# Substitutions in a minibinder against azurin

Target, bacterial azurin: MKQITKFFILVGVVSFTSLSQAACSFDVEVGDYLKFSTPDMAVEKSCESITVNLKHSGKLPANIMGHNWVLSADADVQTLATEGMSAGLVSNYVTPGDARVLAASSVIGGGESTSVTFSTEGLTSGGAYTFFCSFPGHSYSMRGALTVSP

Starting minibinder: DDIDEFVDAMFEFSGGSGEDIDIIIKMLNEMAMTLEFAIKKGNMERAKIWLEMIRKIVKRLKKRPLSKKNRKALRRFERRLRRILQ

Predicted structure:
């Protein structure tokens, strides 16, 4: 008696379709220095939302060399940085509920990581946006342009 | 000491050019504003940390050759700091 031989061809097409996430997610390194690893960012409005992953590769604590990632219109940066100083570290150096803050991460210290996700709905193609660190004294060195493509 | 490491990193990263010293003095002014806010809120532990950072940065700046512009800016800053601490 010959048995029926069945060969299952398992067509496991594991499509790596994370293209939209890779184009819509950004890894930013900071450390025991006054610099973002990413000097400028170009985002696409079609992403619908953007994730920024901030990693502090340094050793210094958040109350000494803390960093965050804060997004605003260009015109608002200096006012937000100044008012953020009064808000204190407990508020991540950002005034709570300020509508001019388009996105803000927590302040992190060495060995820590944080993420912020925000909608592109409030962003205008060709608009003038800045990301910066609002930790007191950092905003002059730690800033960059965020540009929005259609 | 974490504050000493912060100060070292600031000056190592800046390279000590005239433009970098301008930025350090702008940072000092922001740190002085933050010191003043901490004092007004009665947060003396935080105020002491800001003051120590400021004093160490100023000490480091005074050991360097400074332009006339930067010497004037540093003197203005030191007058501001004295007013905050009075």

All structures and binding outcomes described here come from computation rather than experimental measurement.

## Met27His/Glu30Asp

In the starting binder, Met27 rests against target Leu34 and Gly137, while binder Glu30 contacts target Met85, Gly137 and Tyr140 and hydrogen-bonds to the Gly137 backbone. Replacing both is predicted to impair binding severely. No reliable pose emerges, so the loss cannot be assigned to either substitution, and the starting design remains the current lead.

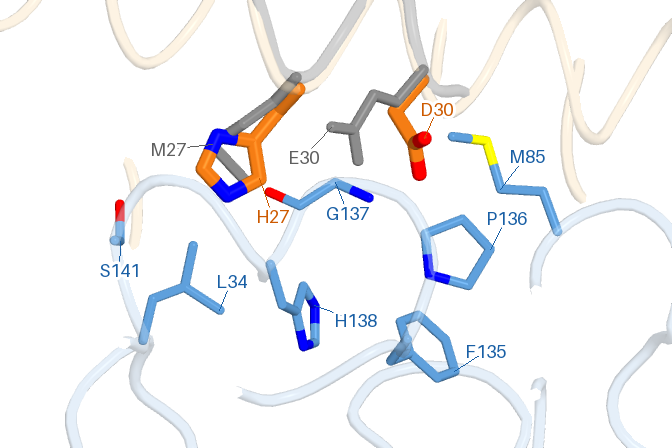
Met27His/Glu30Asp overlaid on the earlier pose near target Leu34, Met85 and Gly137, with old side chains gray, new ones orange and target residues blue. Only one of the repeated predictions is pictured each time, with dashes for its possible hydrogen bonds; the text counts only contacts that most of the models share.

## Asp2Tyr

Asp2, in the binder's first helix, lies against target Leu60 and Pro61. Tyrosine leaves predicted binding essentially unchanged and is not adopted. The ring touches the same residues, and although binder Glu5 gains a salt bridge to target Lys59, no net benefit is apparent.

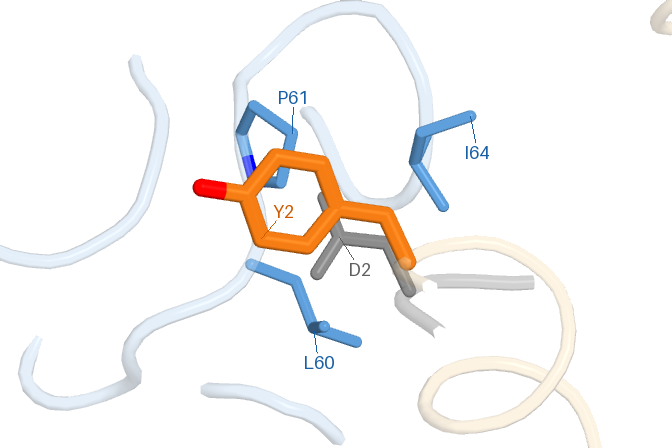
Asp2Tyr beside target Leu60, Pro61 and Ile64.

## Glu5Tyr/Arg46Leu

Binder Glu5 contacts target Leu60, and Arg46, in the binder's third helix, hydrogen-bonds to the backbone of target Asn63. This variant is predicted to impair binding greatly and cannot be placed with confidence. Leucine's side chain cannot donate a hydrogen bond, but the loss of Glu5 may matter too.

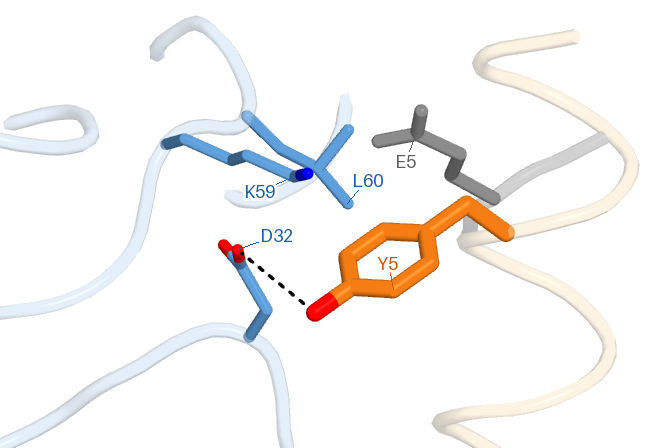
Glu5Tyr with target Asp32, Lys59 and Leu60.

## Phe6Trp/Lys41Ala

The binder's Phe6 sits on target Ile64 and Met65, and its Lys41 hydrogen-bonds to the backbone of target Ser86. A large impairment of binding is predicted, with no dependable pose. Tryptophan may crowd the hydrophobic patch, while alanine removes a hydrogen-bond donor.

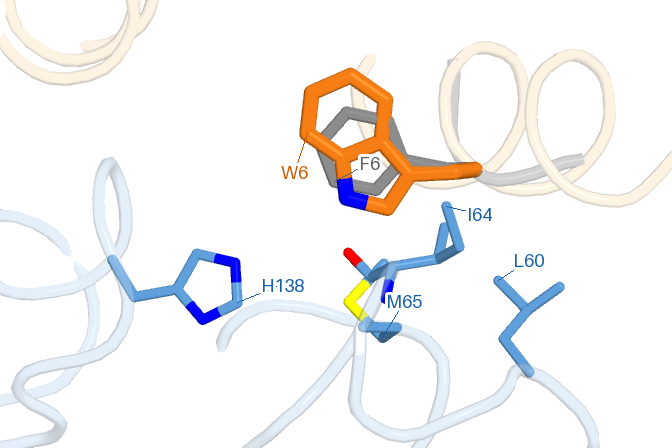
Phe6Trp among target Leu60, Ile64, Met65 and His138.

## Lys26Ile/Phe37Leu

On the binder's second helix, Lys26 meets target Tyr140, and Phe37 covers target Met85 and Ser86. Together the substitutions are predicted to impair binding. Neither new side chain keeps a consistent contact, perhaps because neither reaches as far, and binder Arg46 loses its hydrogen bond to target Asn63.

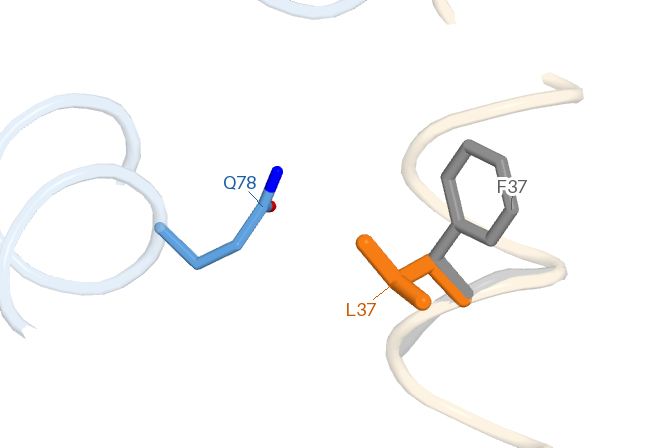
Phe37Leu near target Gln78, with the old binder overlaid on the new pose.

## Met53Lys

Met53, in the binder's third helix, only grazes target Ile64. Lysine is predicted to improve binding, and this variant becomes the current lead. Lys53 presses against that isoleucine and hydrogen-bonds to its backbone. Binder Asp2 also gains contact with target Ile64, while binder Arg46 gives up its bond to target Asn63. Lysine probably helps by keeping a long aliphatic stem while adding an amine that can donate to a backbone carbonyl.

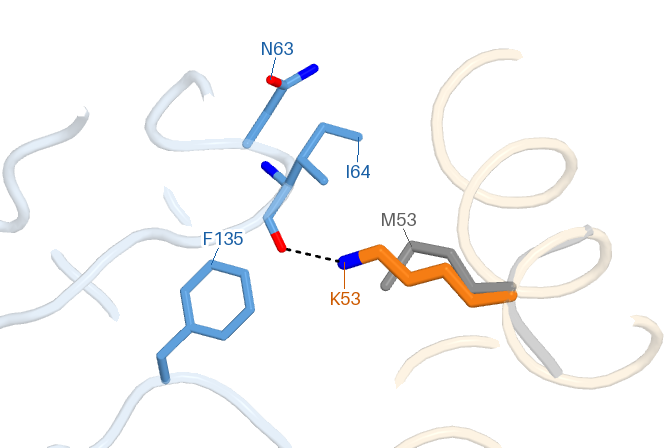
Met53Lys with target Asn63, Ile64 and Phe135.

## Lys26Arg/Arg46Leu

In the current lead, Lys26 contacts target Tyr140, and Arg46 only brushes target Leu89. The pair is predicted to impair binding sharply and yields no trustworthy pose. The contacts do not explain so large an effect.

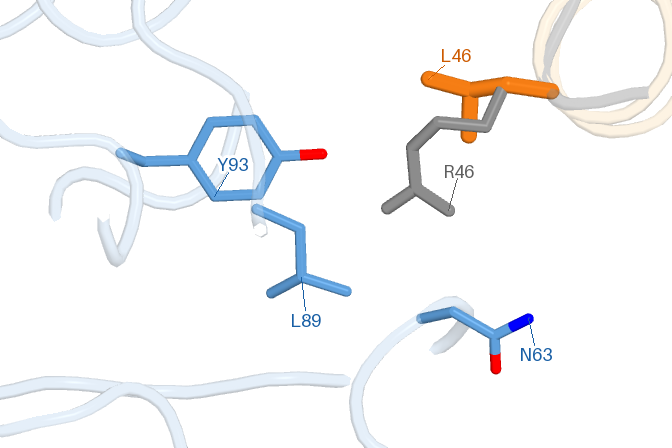
Arg46Leu overlaid on the earlier pose near target Asn63, Leu89 and Tyr93.

## Glu30Leu/Ile49Val

Binder Glu30 hydrogen-bonds to target Gly137, whereas binder Ile49 lightly touches target Asn63 and Ile64. Predicted binding is greatly impaired, and the binder's placement is uncertain. Leucine cannot supply the polar contact, although the smaller side chain at position 49 may contribute.

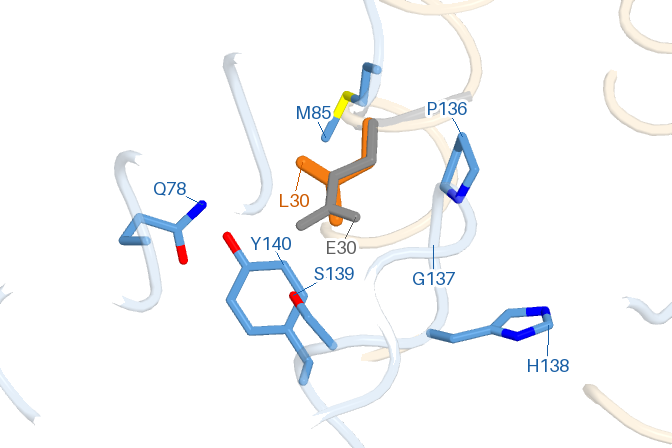
Glu30Leu overlaid on the earlier pose near target Met85, Gly137 and Tyr140.

## Glu30Arg/Lys53Val

The binder's Glu30 and Lys53 bond to the target backbone at Gly137 and Ile64, respectively. Changing both is predicted to impair binding severely, leaving no credible pose. Both bonds are plausibly lost, since arginine replaces an acceptor with a donor and valine has no polar group.

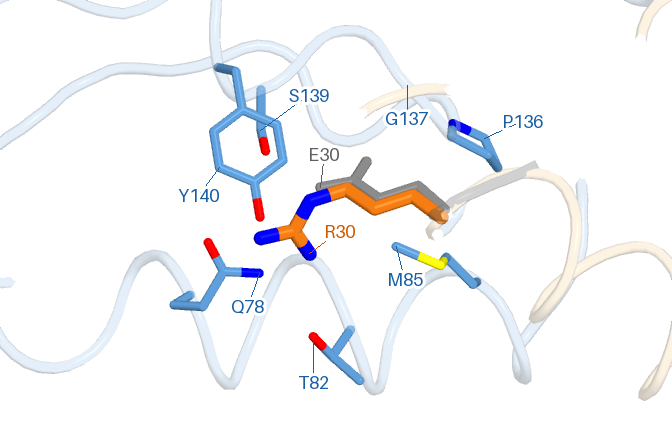
Glu30Arg overlaid on the earlier pose near target Thr82, Met85 and Gly137.

## Phe13Tyr/Glu30Lys

Phe13, in the binder's first helix, touches target Ser141, and binder Glu30 lies against target Met85, Gly137 and Tyr140. The prediction is a major impairment of binding, without a reliable pose. Lysine probably suits a backbone amide donor poorly, though the added hydroxyl at position 13 could also interfere.

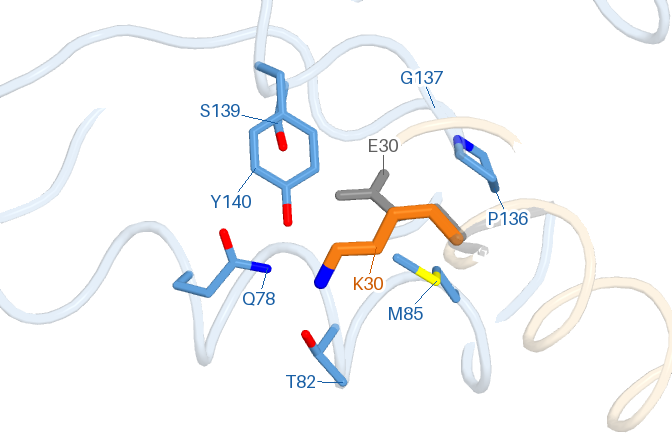
Glu30Lys overlaid on the earlier pose near target Met85, Gly137 and Tyr140.

## Phe13Tyr/Glu30Ser

This variant again alters binder Phe13, next to target Ser141, and puts serine in place of the glutamate bonded to target Gly137. It is predicted to impair binding heavily, and no pose is well supported. Serine may be too short and lacks the charge, but the shared Phe13Tyr could account for both this result and the previous one.

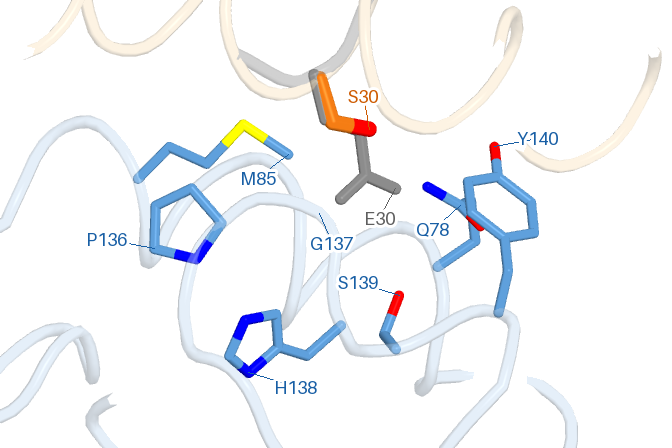
Glu30Ser overlaid on the earlier pose near target Pro136, Gly137 and Tyr140.

## Glu30Asp/Thr34Ser

Binder Glu30 bonds to target Gly137, and binder Thr34, one helical turn along, rests on target Pro136. Shortening both is predicted to impair binding greatly. Asp30 touches target Gly137 and Tyr140 without the hydrogen bond, Ser34 only skims target Met85 and Pro136, and binder Lys41 loses its bond to target Ser86. The second helix appears less well seated, possibly for want of the threonine methyl group.

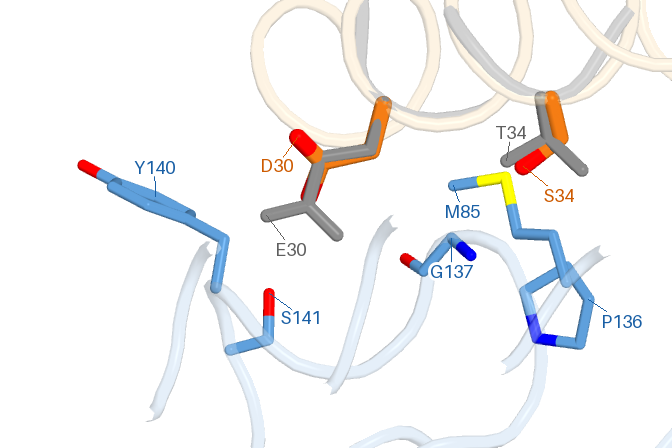
Glu30Asp/Thr34Ser near target Met85, Pro136 and Gly137, with the old binder overlaid on the new pose.

## Glu30Asp/Phe37Ile

Binder Glu30 contacts target Met85, Gly137 and Tyr140, and binder Phe37 lies over target Met85 and Ser86. This combination is predicted to improve binding greatly and joins Lys53 in the current lead. Asp30 retains the glutamate's contacts, including the backbone bond, and adds a hydrogen bond to target Tyr140. Ile37 keeps both of the phenylalanine's partners.

The compact, branched isoleucine may let the helix settle where a shorter acid can make both bonds. Neither substitution is isolated, however, and the poor results of Glu30Asp alongside Met27His or Thr34Ser suggest that its neighbors matter.

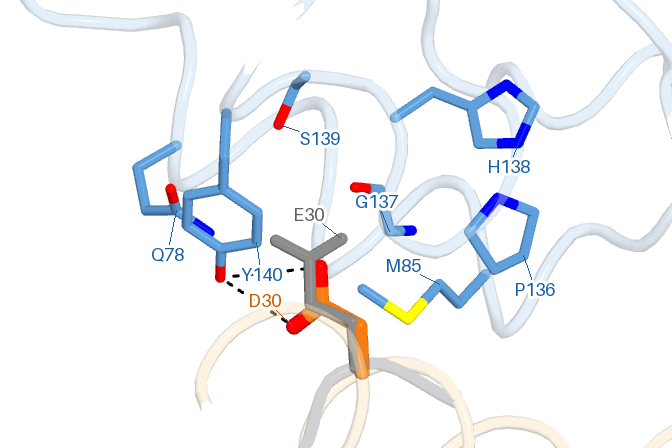
Glu30Asp with target Met85, Gly137 and Tyr140.

## Met10Gln/Phe13Asn

In the current lead's first helix, Met10 grazes target Leu34, and Phe13 now contacts target Tyr33. These polar replacements are predicted to impair binding severely. The binder adopts a different pose, with Gln10 bonded to the backbone of target Asn63 and Asn13 against target Ile64. The hydrophobic pair may help to hold the original orientation.

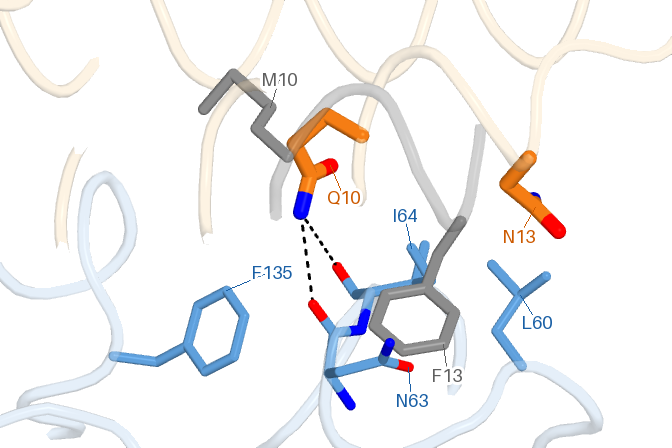
Met10Gln/Phe13Asn near target Asn63 and Ile64, with the old binder overlaid on the new pose.

## Asp30Met/Trp50Leu

Binder Asp30 hydrogen-bonds to target Gly137 and Tyr140, while binder Trp50 leans on target Phe135 and Pro136. Modelled binding is much impaired, and no convincing pose is found. Loss of the carboxylate, the broad aromatic surface or both is the likely cause.

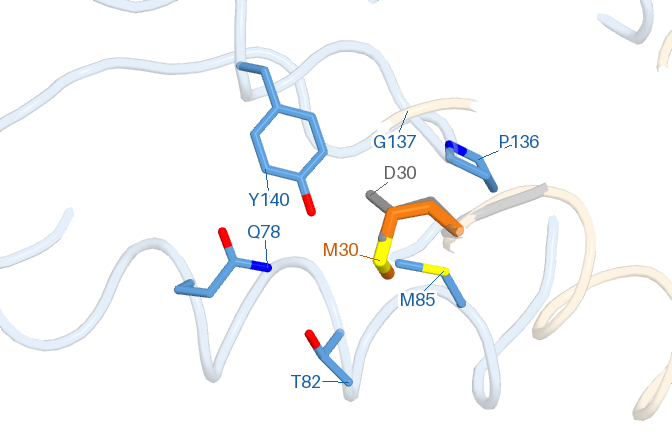
Asp30Met overlaid on the earlier pose near target Met85, Gly137 and Tyr140.

## Lys26Leu/Met33Tyr

Along the binder's second helix, Lys26 touches target Tyr140, and Met33 touches target Thr82 and Met85. The variant is predicted to impair binding sharply. In an altered pose, Leu26 meets target Gly137, and the new tyrosine meets target Gln78. Two flexible side chains give way to bulkier shapes that may fit the original arrangement poorly.

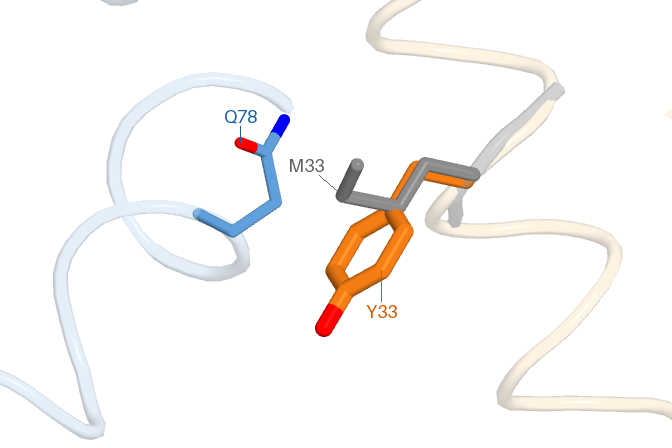
Met33Tyr near target Gln78, with the old binder overlaid on the new pose.

## Asp2Tyr/Ser14Phe

Binder Asp2 contacts target Leu60 and Ile64, while Ser14, in the loop after the binder's first helix, has no consistent partner. The two aromatic residues are predicted to improve binding, and both enter the current lead. Tyr2 adds target Pro61 to its contacts, Phe14 reaches target Leu34, and binder Phe13 gains target Leu34 and Lys35. Because Asp2Tyr alone is neutral, covering the hydrophobic Leu34 seems the likelier source of the gain, although that comparison involves an earlier lead.

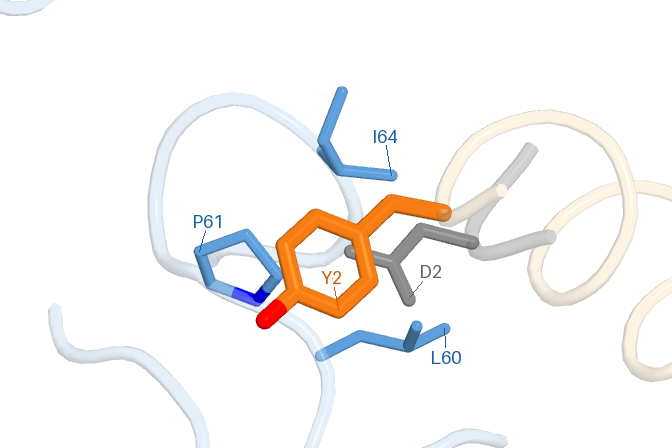
Asp2Tyr with target Leu60, Pro61 and Ile64.

## Glu5Leu/Met33Arg

Binder Glu5 forms a salt bridge with target Lys59 and touches target Leu60, while binder Met33 lies on target Thr82 and Met85. Predicted binding is about the same, so the current lead stands. The salt bridge disappears, but both new residues preserve the packing. This suggests that the bridge is dispensable, unless the two substitutions offset each other.

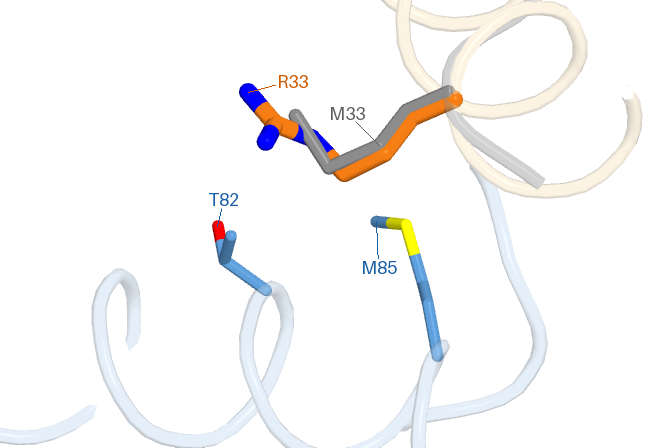
Met33Arg beside target Thr82 and Met85.

## Ala9Val/Phe13Leu

Binder Ala9 makes marginal contact with target Asp32 and Met65, and binder Phe13 spans target Leu34, Lys35 and Ser141. The variant is predicted to impair binding greatly. Val9 engages both its neighbors more fully, but Leu13 retains only target Leu34. The lost reach of the ring may outweigh the added packing, or valine may crowd the site.

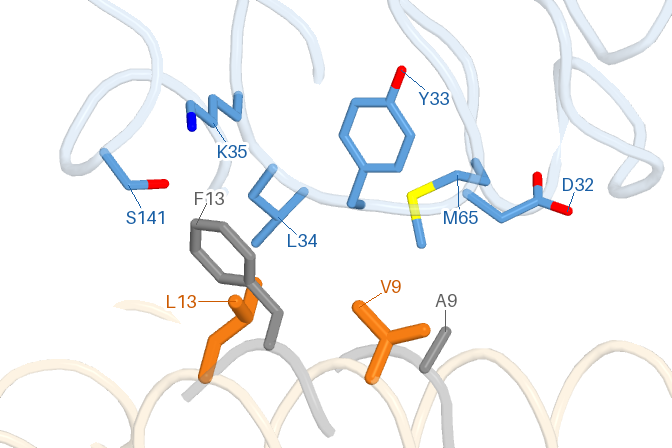
Ala9Val/Phe13Leu with target Asp32, Leu34, Lys35, Met65 and Ser141.

## The final design and what azurin favors

The best design carries Asp2Tyr/Ser14Phe/Glu30Asp/Phe37Ile/Met53Lys. Together these are predicted to improve binding greatly over the start, with a confidently modelled interface.

Final sequence: DYIDEFVDAMFEFFGGSGEDIDIIIKMLNDMAMTLEIAIKKGNMERAKIWLEKIRKIVKRLKKRPLSKKNRKALRRFERRLRRILQ

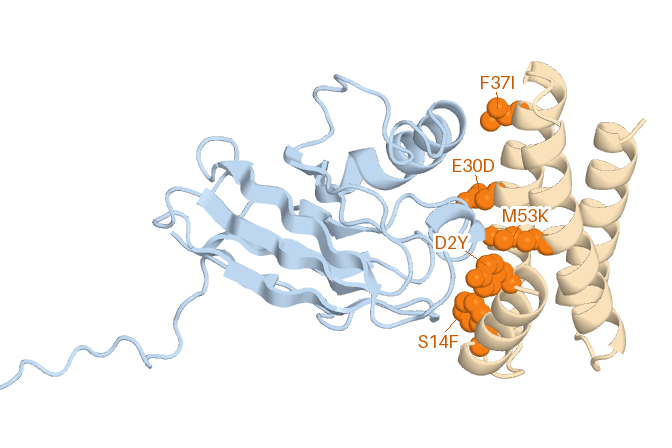
The final complex, with azurin pale blue, the binder pale orange and side chains that differ from the start as orange spheres.

The predictions favor hydrophobic coverage of azurin's loops, combined with hydrogen bonds to its backbone. On the binder, Asp30 bonds to the backbone of target Gly137 and to Tyr140, Lys53 to the backbone of target Ile64, and Lys41 to that of target Ser86. Only the benefit of Lys53 is shown in isolation. A short acid at position 30 is favored in the company of binder Met27, Thr34 and Ile37.

Around these bonds, the favored binder presents aromatic side chains: Phe6 on target Ile64 and Met65, Phe13 and Phe14 on target Leu34, and Trp50 on target Phe135 and Pro136. Binder positions 2, 5 and 33 appear more tolerant, accepting aspartate or tyrosine, glutamate or leucine, and methionine or arginine, respectively.

The predictions disfavor variants that remove the acid at binder position 30 or replace Phe13, Lys26 or Arg46, as well as those containing Phe6Trp, Thr34Ser or Trp50Leu. Each of these cautions rests on paired substitutions, so the contribution of any one position remains an inference.